Biochemist: What surface of the target does this nanobody cover?

Structural biologist: The target is a rhodanese domain-containing protein, and the nanobody covers its N-terminal stretch, the following helix and a patch nearer the C-terminus. All structures and shifts in binding here are predictions, not measurements.

Biochemist: The target sequence is: MISSFFSKGAYNLDGYHFKNEFTKSSDAVLLDVRTKPEYAPGALPSAIYIDFLGSAFSLELAKLDKAKRYFLYCRSGKRSSSAVSEMRKLGVEAFNLVGGIGTWPK

The starting binder, numbered sequentially rather than by an antibody scheme, is: QVQLVESGGGLVQAGGSLRLSCAASGSISSIADMGWYRQAPGKQRDFLAVIFSTGITNYADSVKGRFTISRDNAKNTAYLQMNSLKVEDTAVYYCAAELFENRGKAYWGQGTQVTVSS

Predicted structure:
Amino acid sequence: MISSFFSKGAYNLDGYHFKNEFTKSSDAVLLDVRTKPEYAPGALPSAIYIDFLGSAFSLELAKLDKAKRYFLYCRSGKRSSSAVSEMRKLGVEAFNLVGGIGTWPK
Amino acid sequence: QVQLVESGGGLVQAGGSLRLSCAASGSISSIADMGWYRQAPGKQRDFLAVIFSTGITNYADSVKGRFTISRDNAKNTAYLQMNSLKVEDTAVYYCAAELFENRGKAYWGQGTQVTVSS
Repeated sequence: MISSFFSKGAYNLDGYHFKNEFTKSSDAVLLDVRTKPEYAPGALPSAIYIDFLGSAFSLELAKLDKAKRYFLYCRSGKRSSSAVSEMRKLGVEAFNLVGGIGTWPK
Repeated sequence: QVQLVESGGGLVQAGGSLRLSCAASGSISSIADMGWYRQAPGKQRDFLAVIFSTGITNYADSVKGRFTISRDNAKNTAYLQMNSLKVEDTAVYYCAAELFENRGKAYWGQGTQVTVSS
């Protein structure tokens, strides 16, 4: 069986695991992949922004430092899960926040 | 270029334990992530556990607290320790690996049968 994943939930981290692993690493980048209207009111601390639905998404991914570890979120976790799959095909280590921004621990 | 061979399956009574092994051979220096999946008759292959090249692990909710994945880099082997086994854990268990140069594609072993009797 060949699939675009290894990734049937493997790279989907719950909020505590996601935040803990992000916080422990000096080479980690938090990546908000929501739309501009969603991002404009505010994002998680230190997050950089690339709209998954934007026409420049693939171009912006190609600019990323492949040596870093990326921690992605969106509203529900669906867009960011797809983005993680694309990034891993490019050889970039990426993880998804299950349930989206609302599951980020306070 | 990577071959995965599972071992350690068998028949066990409910409440018992088994330890599965997945030995990797071939281009093993390029192995990034290793994981375990299972497939019961008539069902889709389900994710169980993964261990990343960084040492990060993740588990499916159905096995958290009962199953533990580990990795021995000297032996190029991943392990799945399965405790408190239930009849519903009966399945063929598959090892999977993803390579650094071929992200997004999983390489699979042949599978090993685990049967849990009541």

Each round changes the parent sequence, the best binder so far. What comes of Phe52 to Leu, Glu98 to Thr and Arg103 to Leu?

Structural biologist: The modelled interaction gets much weaker, with no reliable pose. In the parent, Phe52 rests against target Tyr11 and Phe95, while Glu98 hydrogen-bonds to target Tyr11 and forms a salt bridge with target Arg88. Binder Arg103 lies against target Gly91. This round cannot apportion the loss.

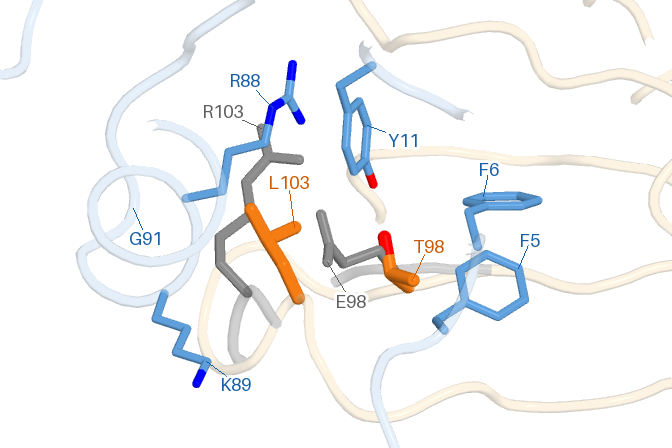
Arg103 to Leu and Glu98 to Thr, with old side chains gray, new ones orange, and target residues including Phe6, Tyr11 and Arg88 blue. Here and below, any dashes link polar atoms that lie close in one sampled model; the text goes by what most predictions agree on, which may be fewer bonds.

Biochemist: And Asp33 to Leu with Val50 to Gln?

Structural biologist: Predicted binding is far weaker, and placement becomes uncertain. Leucine cannot keep Asp33's hydrogen bond to target Tyr11, and glutamine puts a polar group where Val50 meets the target's nonpolar Phe6 and Ala10. Either could matter.

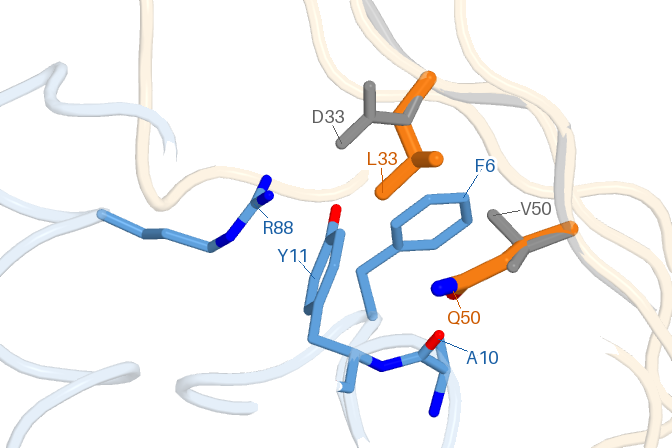
Asp33 to Leu and Val50 to Gln, overlaid on the parent pose by target Phe6, Ala10 and Tyr11.

Biochemist: What about Phe100 to Arg?

Structural biologist: The modelled interaction is essentially unchanged, so the parent sequence stays. Neither side chain at this CDR3 position keeps a lasting contact with the target.

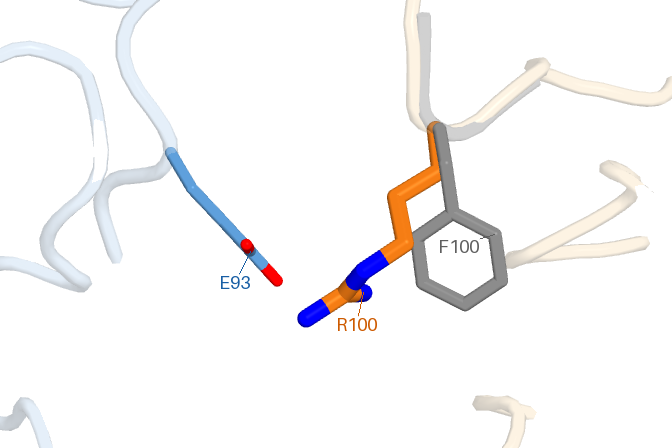
Phe100 to Arg with target Glu93, the parent overlaid on the new pose.

Biochemist: Asn58 to Tyr with Phe100 to Tyr?

Structural biologist: That greatly weakens the computed interaction, leaving no dependable pose. Asn58, in CDR2, hydrogen-bonds to the backbone of target Gly9, Ala10 and Asn12. A bulky ring probably cannot replace that compact amide, though the change is not isolated.

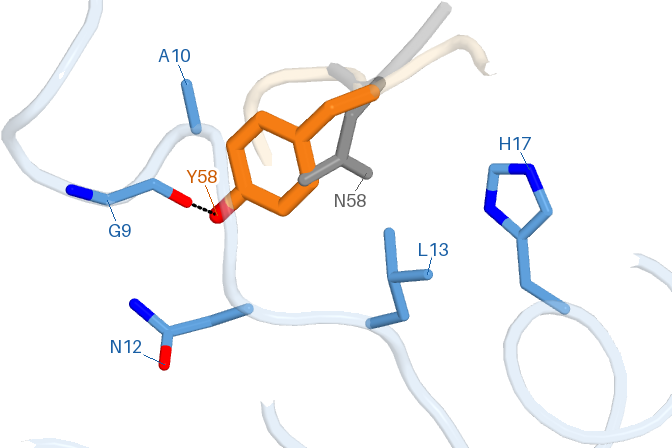
Asn58 to Tyr beside target Gly9, Ala10 and Asn12.

Biochemist: How do Asp33 to Ser and Ala106 to Val fare?

Structural biologist: The modelled interaction gets weaker, and the pose is unclear. Both original residues touch target Phe6. Serine may be too short to reach target Tyr11 as aspartate does, or valine may crowd the Phe6 ring.

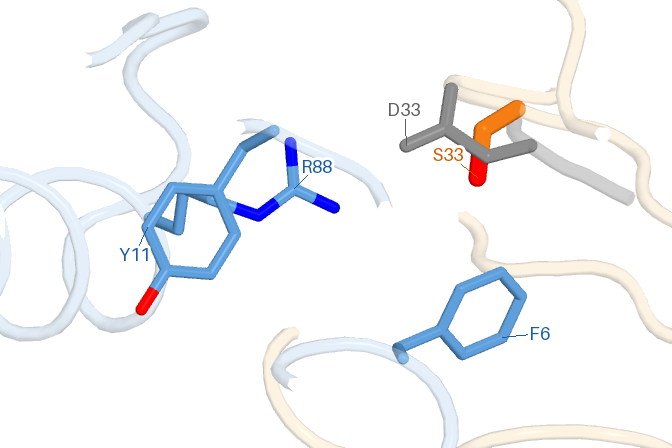
Asp33 to Ser near target Phe6, Tyr11 and Arg88.

Biochemist: And Gly104 to Leu?

Structural biologist: Much weaker binding is predicted, with no trustworthy placement. Gly104, in CDR3, makes a backbone-to-backbone hydrogen bond with target Phe5. That close approach may leave no room for a side chain.

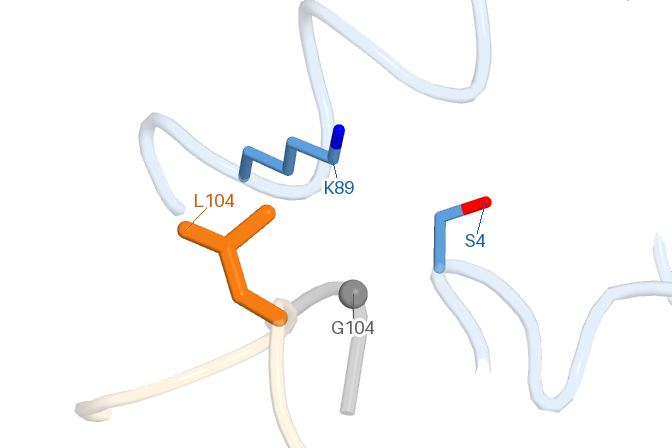
Gly104 to Leu, overlaid on the parent pose by target Ser4 and Lys89.

Biochemist: What does Asp33 to Phe do?

Structural biologist: It weakens the modelled interaction and leaves the pose in doubt. This CDR1 position faces target Phe6 and Tyr11, but another ring cannot supply aspartate's hydrogen bond, which suggests that the polar contact is useful.

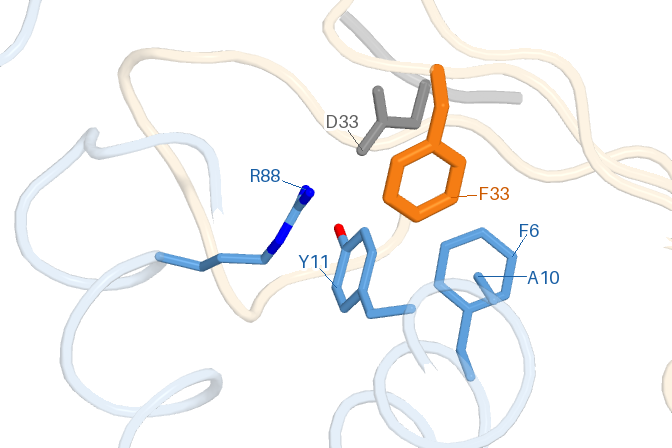
Asp33 to Phe near target Phe6, Ala10 and Tyr11.

Biochemist: Gly35 to Asn, Phe52 to Tyr and Gly104 to Leu?

Structural biologist: The computed interaction becomes far weaker, without a settled pose. Leu104 is already damaging alone, so we learn little about enlarging Gly35, which grazes target Phe6, or adding a hydroxyl to binder Phe52.

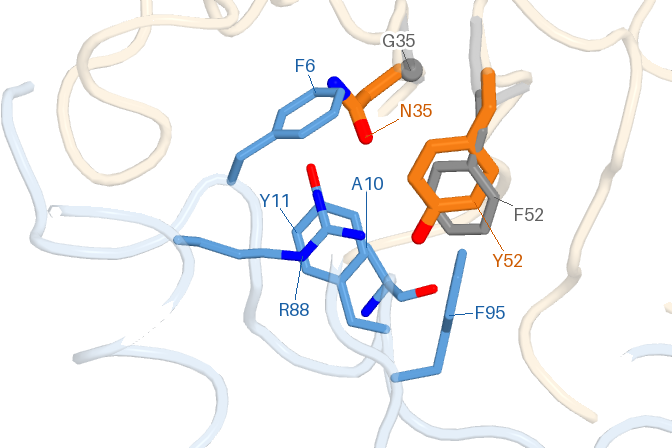
Phe52 to Tyr and Gly35 to Asn, overlaid on the parent pose by target Phe6, Tyr11 and Phe95.

Biochemist: What about Gly104 to Phe?

Structural biologist: Predicted binding weakens sharply, and no convincing pose emerges. Branched and aromatic side chains both fare badly here, so the bond to target Phe5 may depend on glycine's small size or unusual backbone freedom.

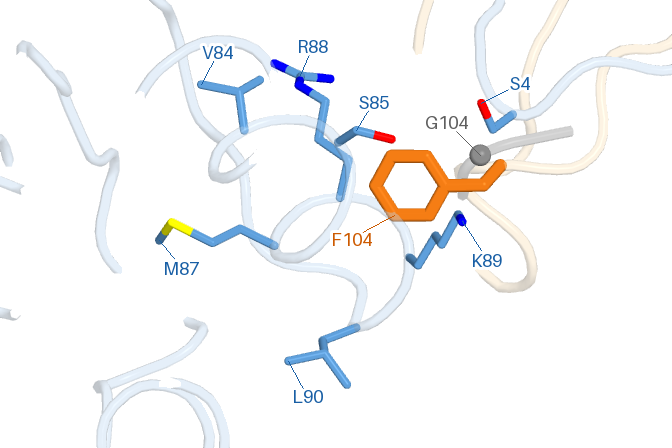
Gly104 to Phe, overlaid on the parent pose by target Ser4, Arg88 and Lys89.

Biochemist: And Phe52 to Tyr, Ala96 to Leu and Arg103 to Asn?

Structural biologist: Together they make the modelled interaction much weaker and the placement unreliable. Asparagine removes a positive charge near target Arg88, which might help, but leucine may overfill the space where Ala96 meets target Phe6. The tyrosine's share is unknown.

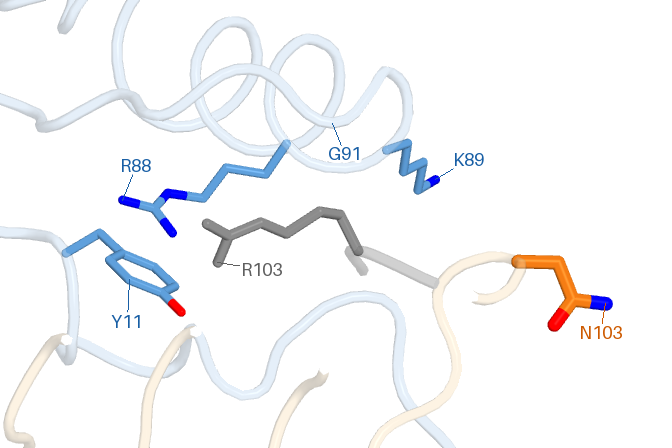
Arg103 to Asn, overlaid on the parent pose by target Arg88 and Gly91.

Biochemist: Ile56 to Thr with Lys105 to Tyr?

Structural biologist: The modelled interaction gets much stronger, and both changes enter the parent sequence. In CDR2, Ile56 merely leans on target Glu21, whereas Thr56 hydrogen-bonds to target Glu21 and Lys24. A hydroxyl plausibly suits that charged helix face better than a hydrocarbon. Binder Lys105 has no persistent contact and Tyr105 only brushes target Ser4, but the two effects are not separated.

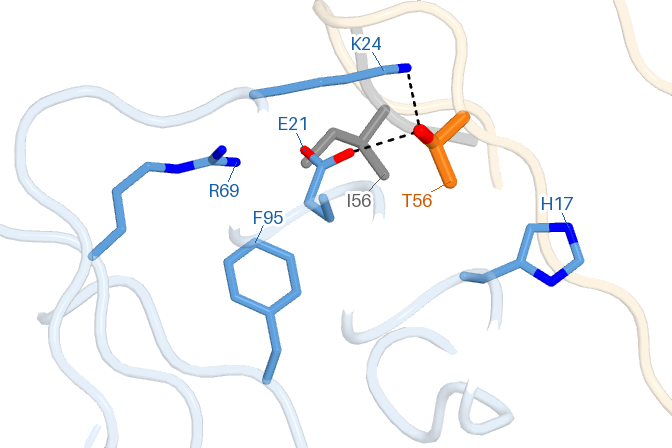
Ile56 to Thr beside target His17, Glu21 and Lys24.

Biochemist: What follows from Asp33 to Ser, Thr54 to Asn and Ala97 to Val?

Structural biologist: A far weaker predicted interaction than the new parent's, with no clear pose. The changes put at risk Asp33's hydrogen bond to target Tyr11 and Thr54's to target Glu21, and add bulk where Ala97 skims target Phe6.

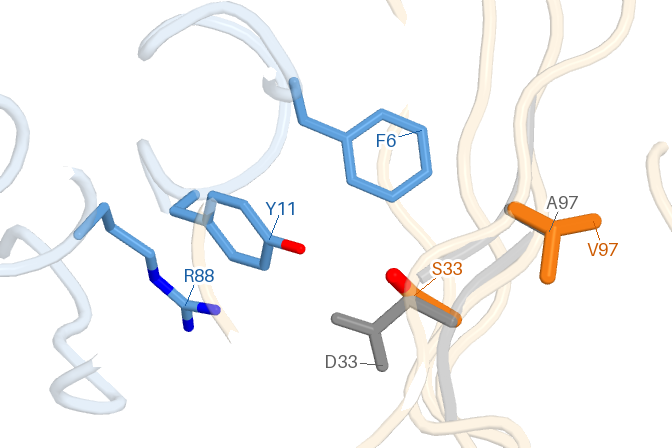
Asp33 to Ser and Ala97 to Val, overlaid on the parent pose by target Phe6 and Tyr11.

Biochemist: And Phe52 to Leu alone?

Structural biologist: Computed binding gets much weaker. Phe52 nestles among target Tyr11, Leu13 and Phe95, but with Leu52 the binder sits differently, and that residue meets target Lys63 instead. Being hydrophobic seems insufficient; this patch probably needs the broad, flat ring.

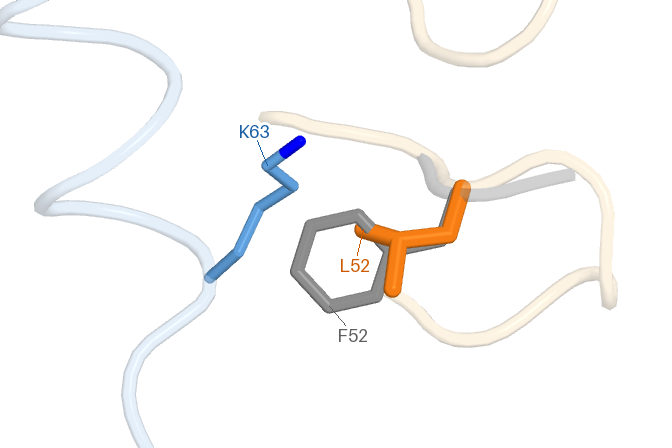
Phe52 to Leu with target Lys63, the parent overlaid on the new pose.

Biochemist: Gly35 to Arg with Ala106 to Val?

Structural biologist: The modelled interaction weakens greatly, and the binder has no assured position. Both small residues lightly touch target Phe6, so larger ones may crowd it.

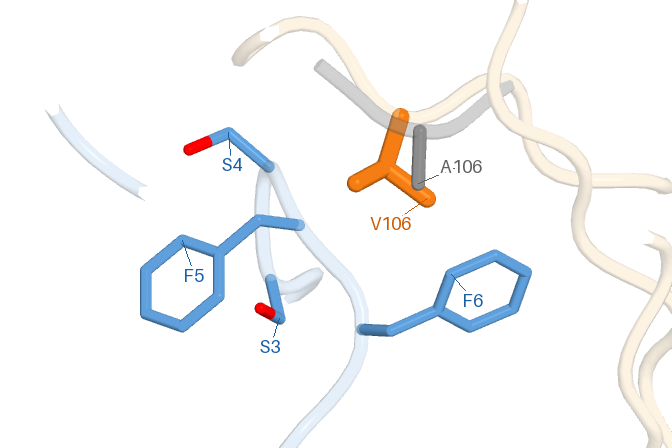
Ala106 to Val, overlaid on the parent pose by target Ser4 and Phe6.

Biochemist: How does Glu98 to Gln fare?

Structural biologist: It leaves predicted binding far weaker and the pose unresolved. Glu98, in CDR3, lies against target Phe6 and pairs with target Arg88. Glutamine is similar in size but neutral, so the charge appears important in this parent.

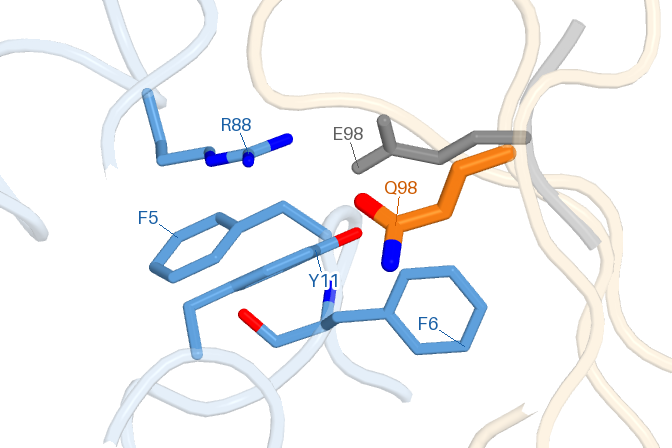
Glu98 to Gln, overlaid on the parent pose by target Phe6, Tyr11 and Arg88.

Biochemist: And Phe100 to Arg on this parent?

Structural biologist: Here the modelled interaction gets stronger, and Arg100 is carried forward. Neither residue holds a stable target contact. Elsewhere, binder Thr56 gains contact with target His17, while binder Tyr37 loses it with target Phe6. The contacts do not clearly explain the gain.

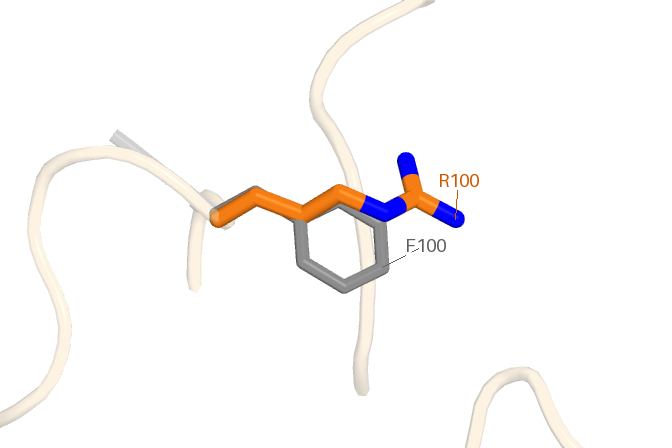
Phe100 to Arg, with no target residue close enough to draw.

Biochemist: What about Gly35 to Pro with Asn58 to Thr?

Structural biologist: The computed interaction is much weaker, with no credible pose. Proline could distort the binder's backbone near target Phe5, and threonine probably cannot reproduce Asn58's hydrogen bonds to the target backbone.

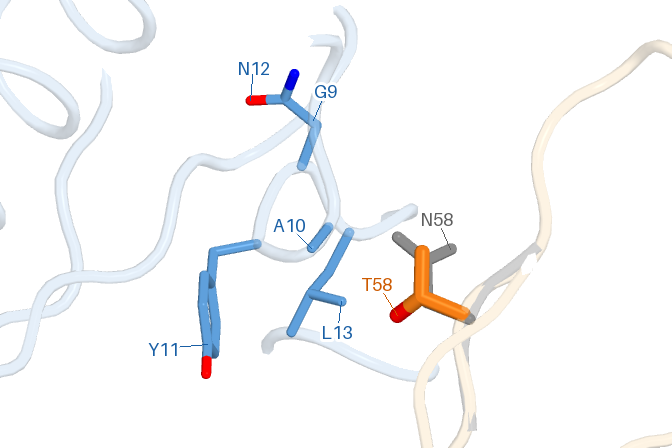
Asn58 to Thr, overlaid on the parent pose by target Gly9, Ala10 and Asn12.

Biochemist: Glu98 to Gln, Arg103 to Pro and Tyr105 to Leu?

Structural biologist: These strengthen the modelled interaction, and all join the parent sequence. Gln98 gives up the salt bridge but still touches target Phe6 and hydrogen-bonds to target Tyr11. Arg103 pairs with target Glu93, yet sits near the target's positive Arg69 and Arg88. Pro103 instead rests along target Gly91, Val92 and Glu93, and its backbone and that of binder Gly104 gain hydrogen bonds to target Arg88. Leu105 grazes target Ser3, Ser4 and Phe5, whereas Tyr105 has no consistent contact in the preceding parent.

Since Gln98 alone is harmful in an earlier parent, context matters. Perhaps the negative charge becomes dispensable once Arg103 is gone and the loop's backbone engages target Arg88.

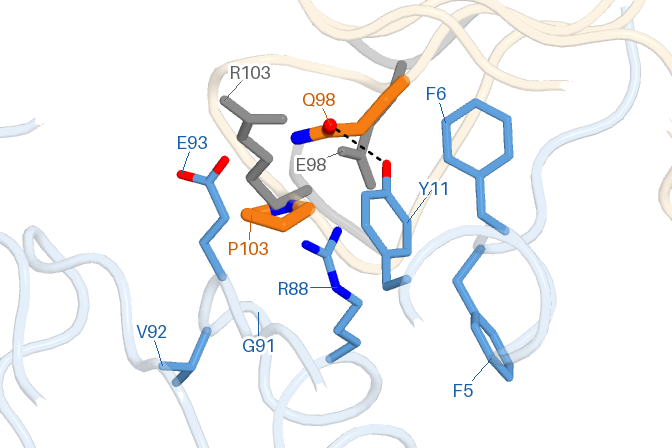
Arg103 to Pro and Glu98 to Gln among target Phe6, Tyr11, Arg88 and Glu93.

Biochemist: And Phe52 to Leu, Asn58 to Tyr and Pro103 to Ile?

Structural biologist: Predicted binding gets far weaker, and the pose shifts. Leu52 touches target Ala10 and Tyr11, losing Phe52's contacts with target Leu13, Glu21 and Phe95. Tyr58 lies against target Phe6 and Ser7 without asparagine's hydrogen bonds, while Ile103 stays on roughly proline's patch. Leu52 could account for much of this, given its effect alone.

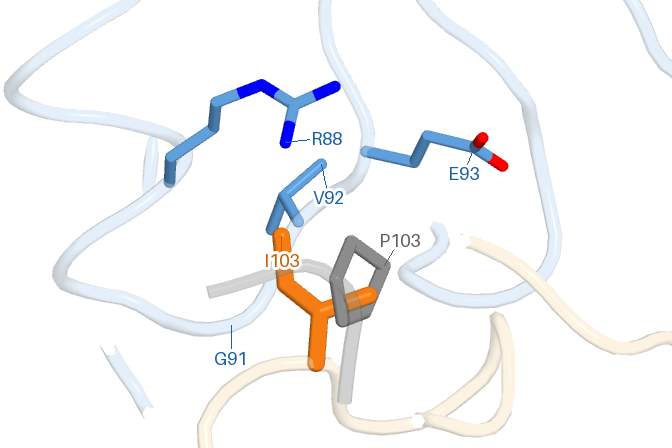
Pro103 to Ile beside target Arg88, Gly91, Val92 and Glu93.

Biochemist: Which design comes out best overall?

Structural biologist: The one carrying Ile56 to Thr, Glu98 to Gln, Phe100 to Arg, Arg103 to Pro and Lys105 to Leu. Its modelled interaction is much stronger than the starting binder's, and its interface is predicted with confidence.

Its sequence is: QVQLVESGGGLVQAGGSLRLSCAASGSISSIADMGWYRQAPGKQRDFLAVIFSTGTTNYADSVKGRFTISRDNAKNTAYLQMNSLKVEDTAVYYCAAQLRENPGLAYWGQGTQVTVSS

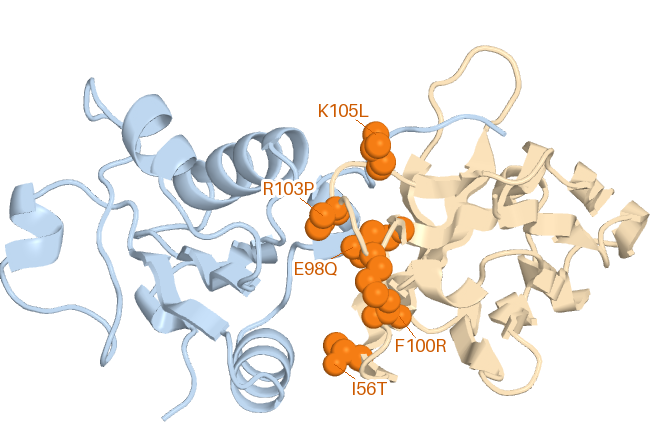
The whole final complex, with the target pale blue, the binder pale orange and side chains that differ from the start as orange spheres.

Biochemist: So what does this target want from a binder?

Structural biologist: In CDR2, the predictions favor Phe52 against target Tyr11, Leu13 and Phe95, the Asn58 amide against the target backbone, and small hydroxyl side chains, Thr54 and Thr56, facing target Glu21 and Lys24. Target Tyr11 takes hydrogen bonds from binder Asp33 and Gln98, while binder Phe47 and Val50 cover target Ala10.

In CDR3, they favor Gly104 for backbone bonds to target Phe5 and Arg88, and Gln98 in combination with Pro103 and Leu105. They argue against neutralizing Glu98 by itself, adding bulk at 104, or replacing Asp33 or Phe52. Replacing Asn58 or enlarging binder Gly35, Ala96, Ala97 or Ala106 around target Phe6 also looks unfavorable, although that evidence comes only from combined changes.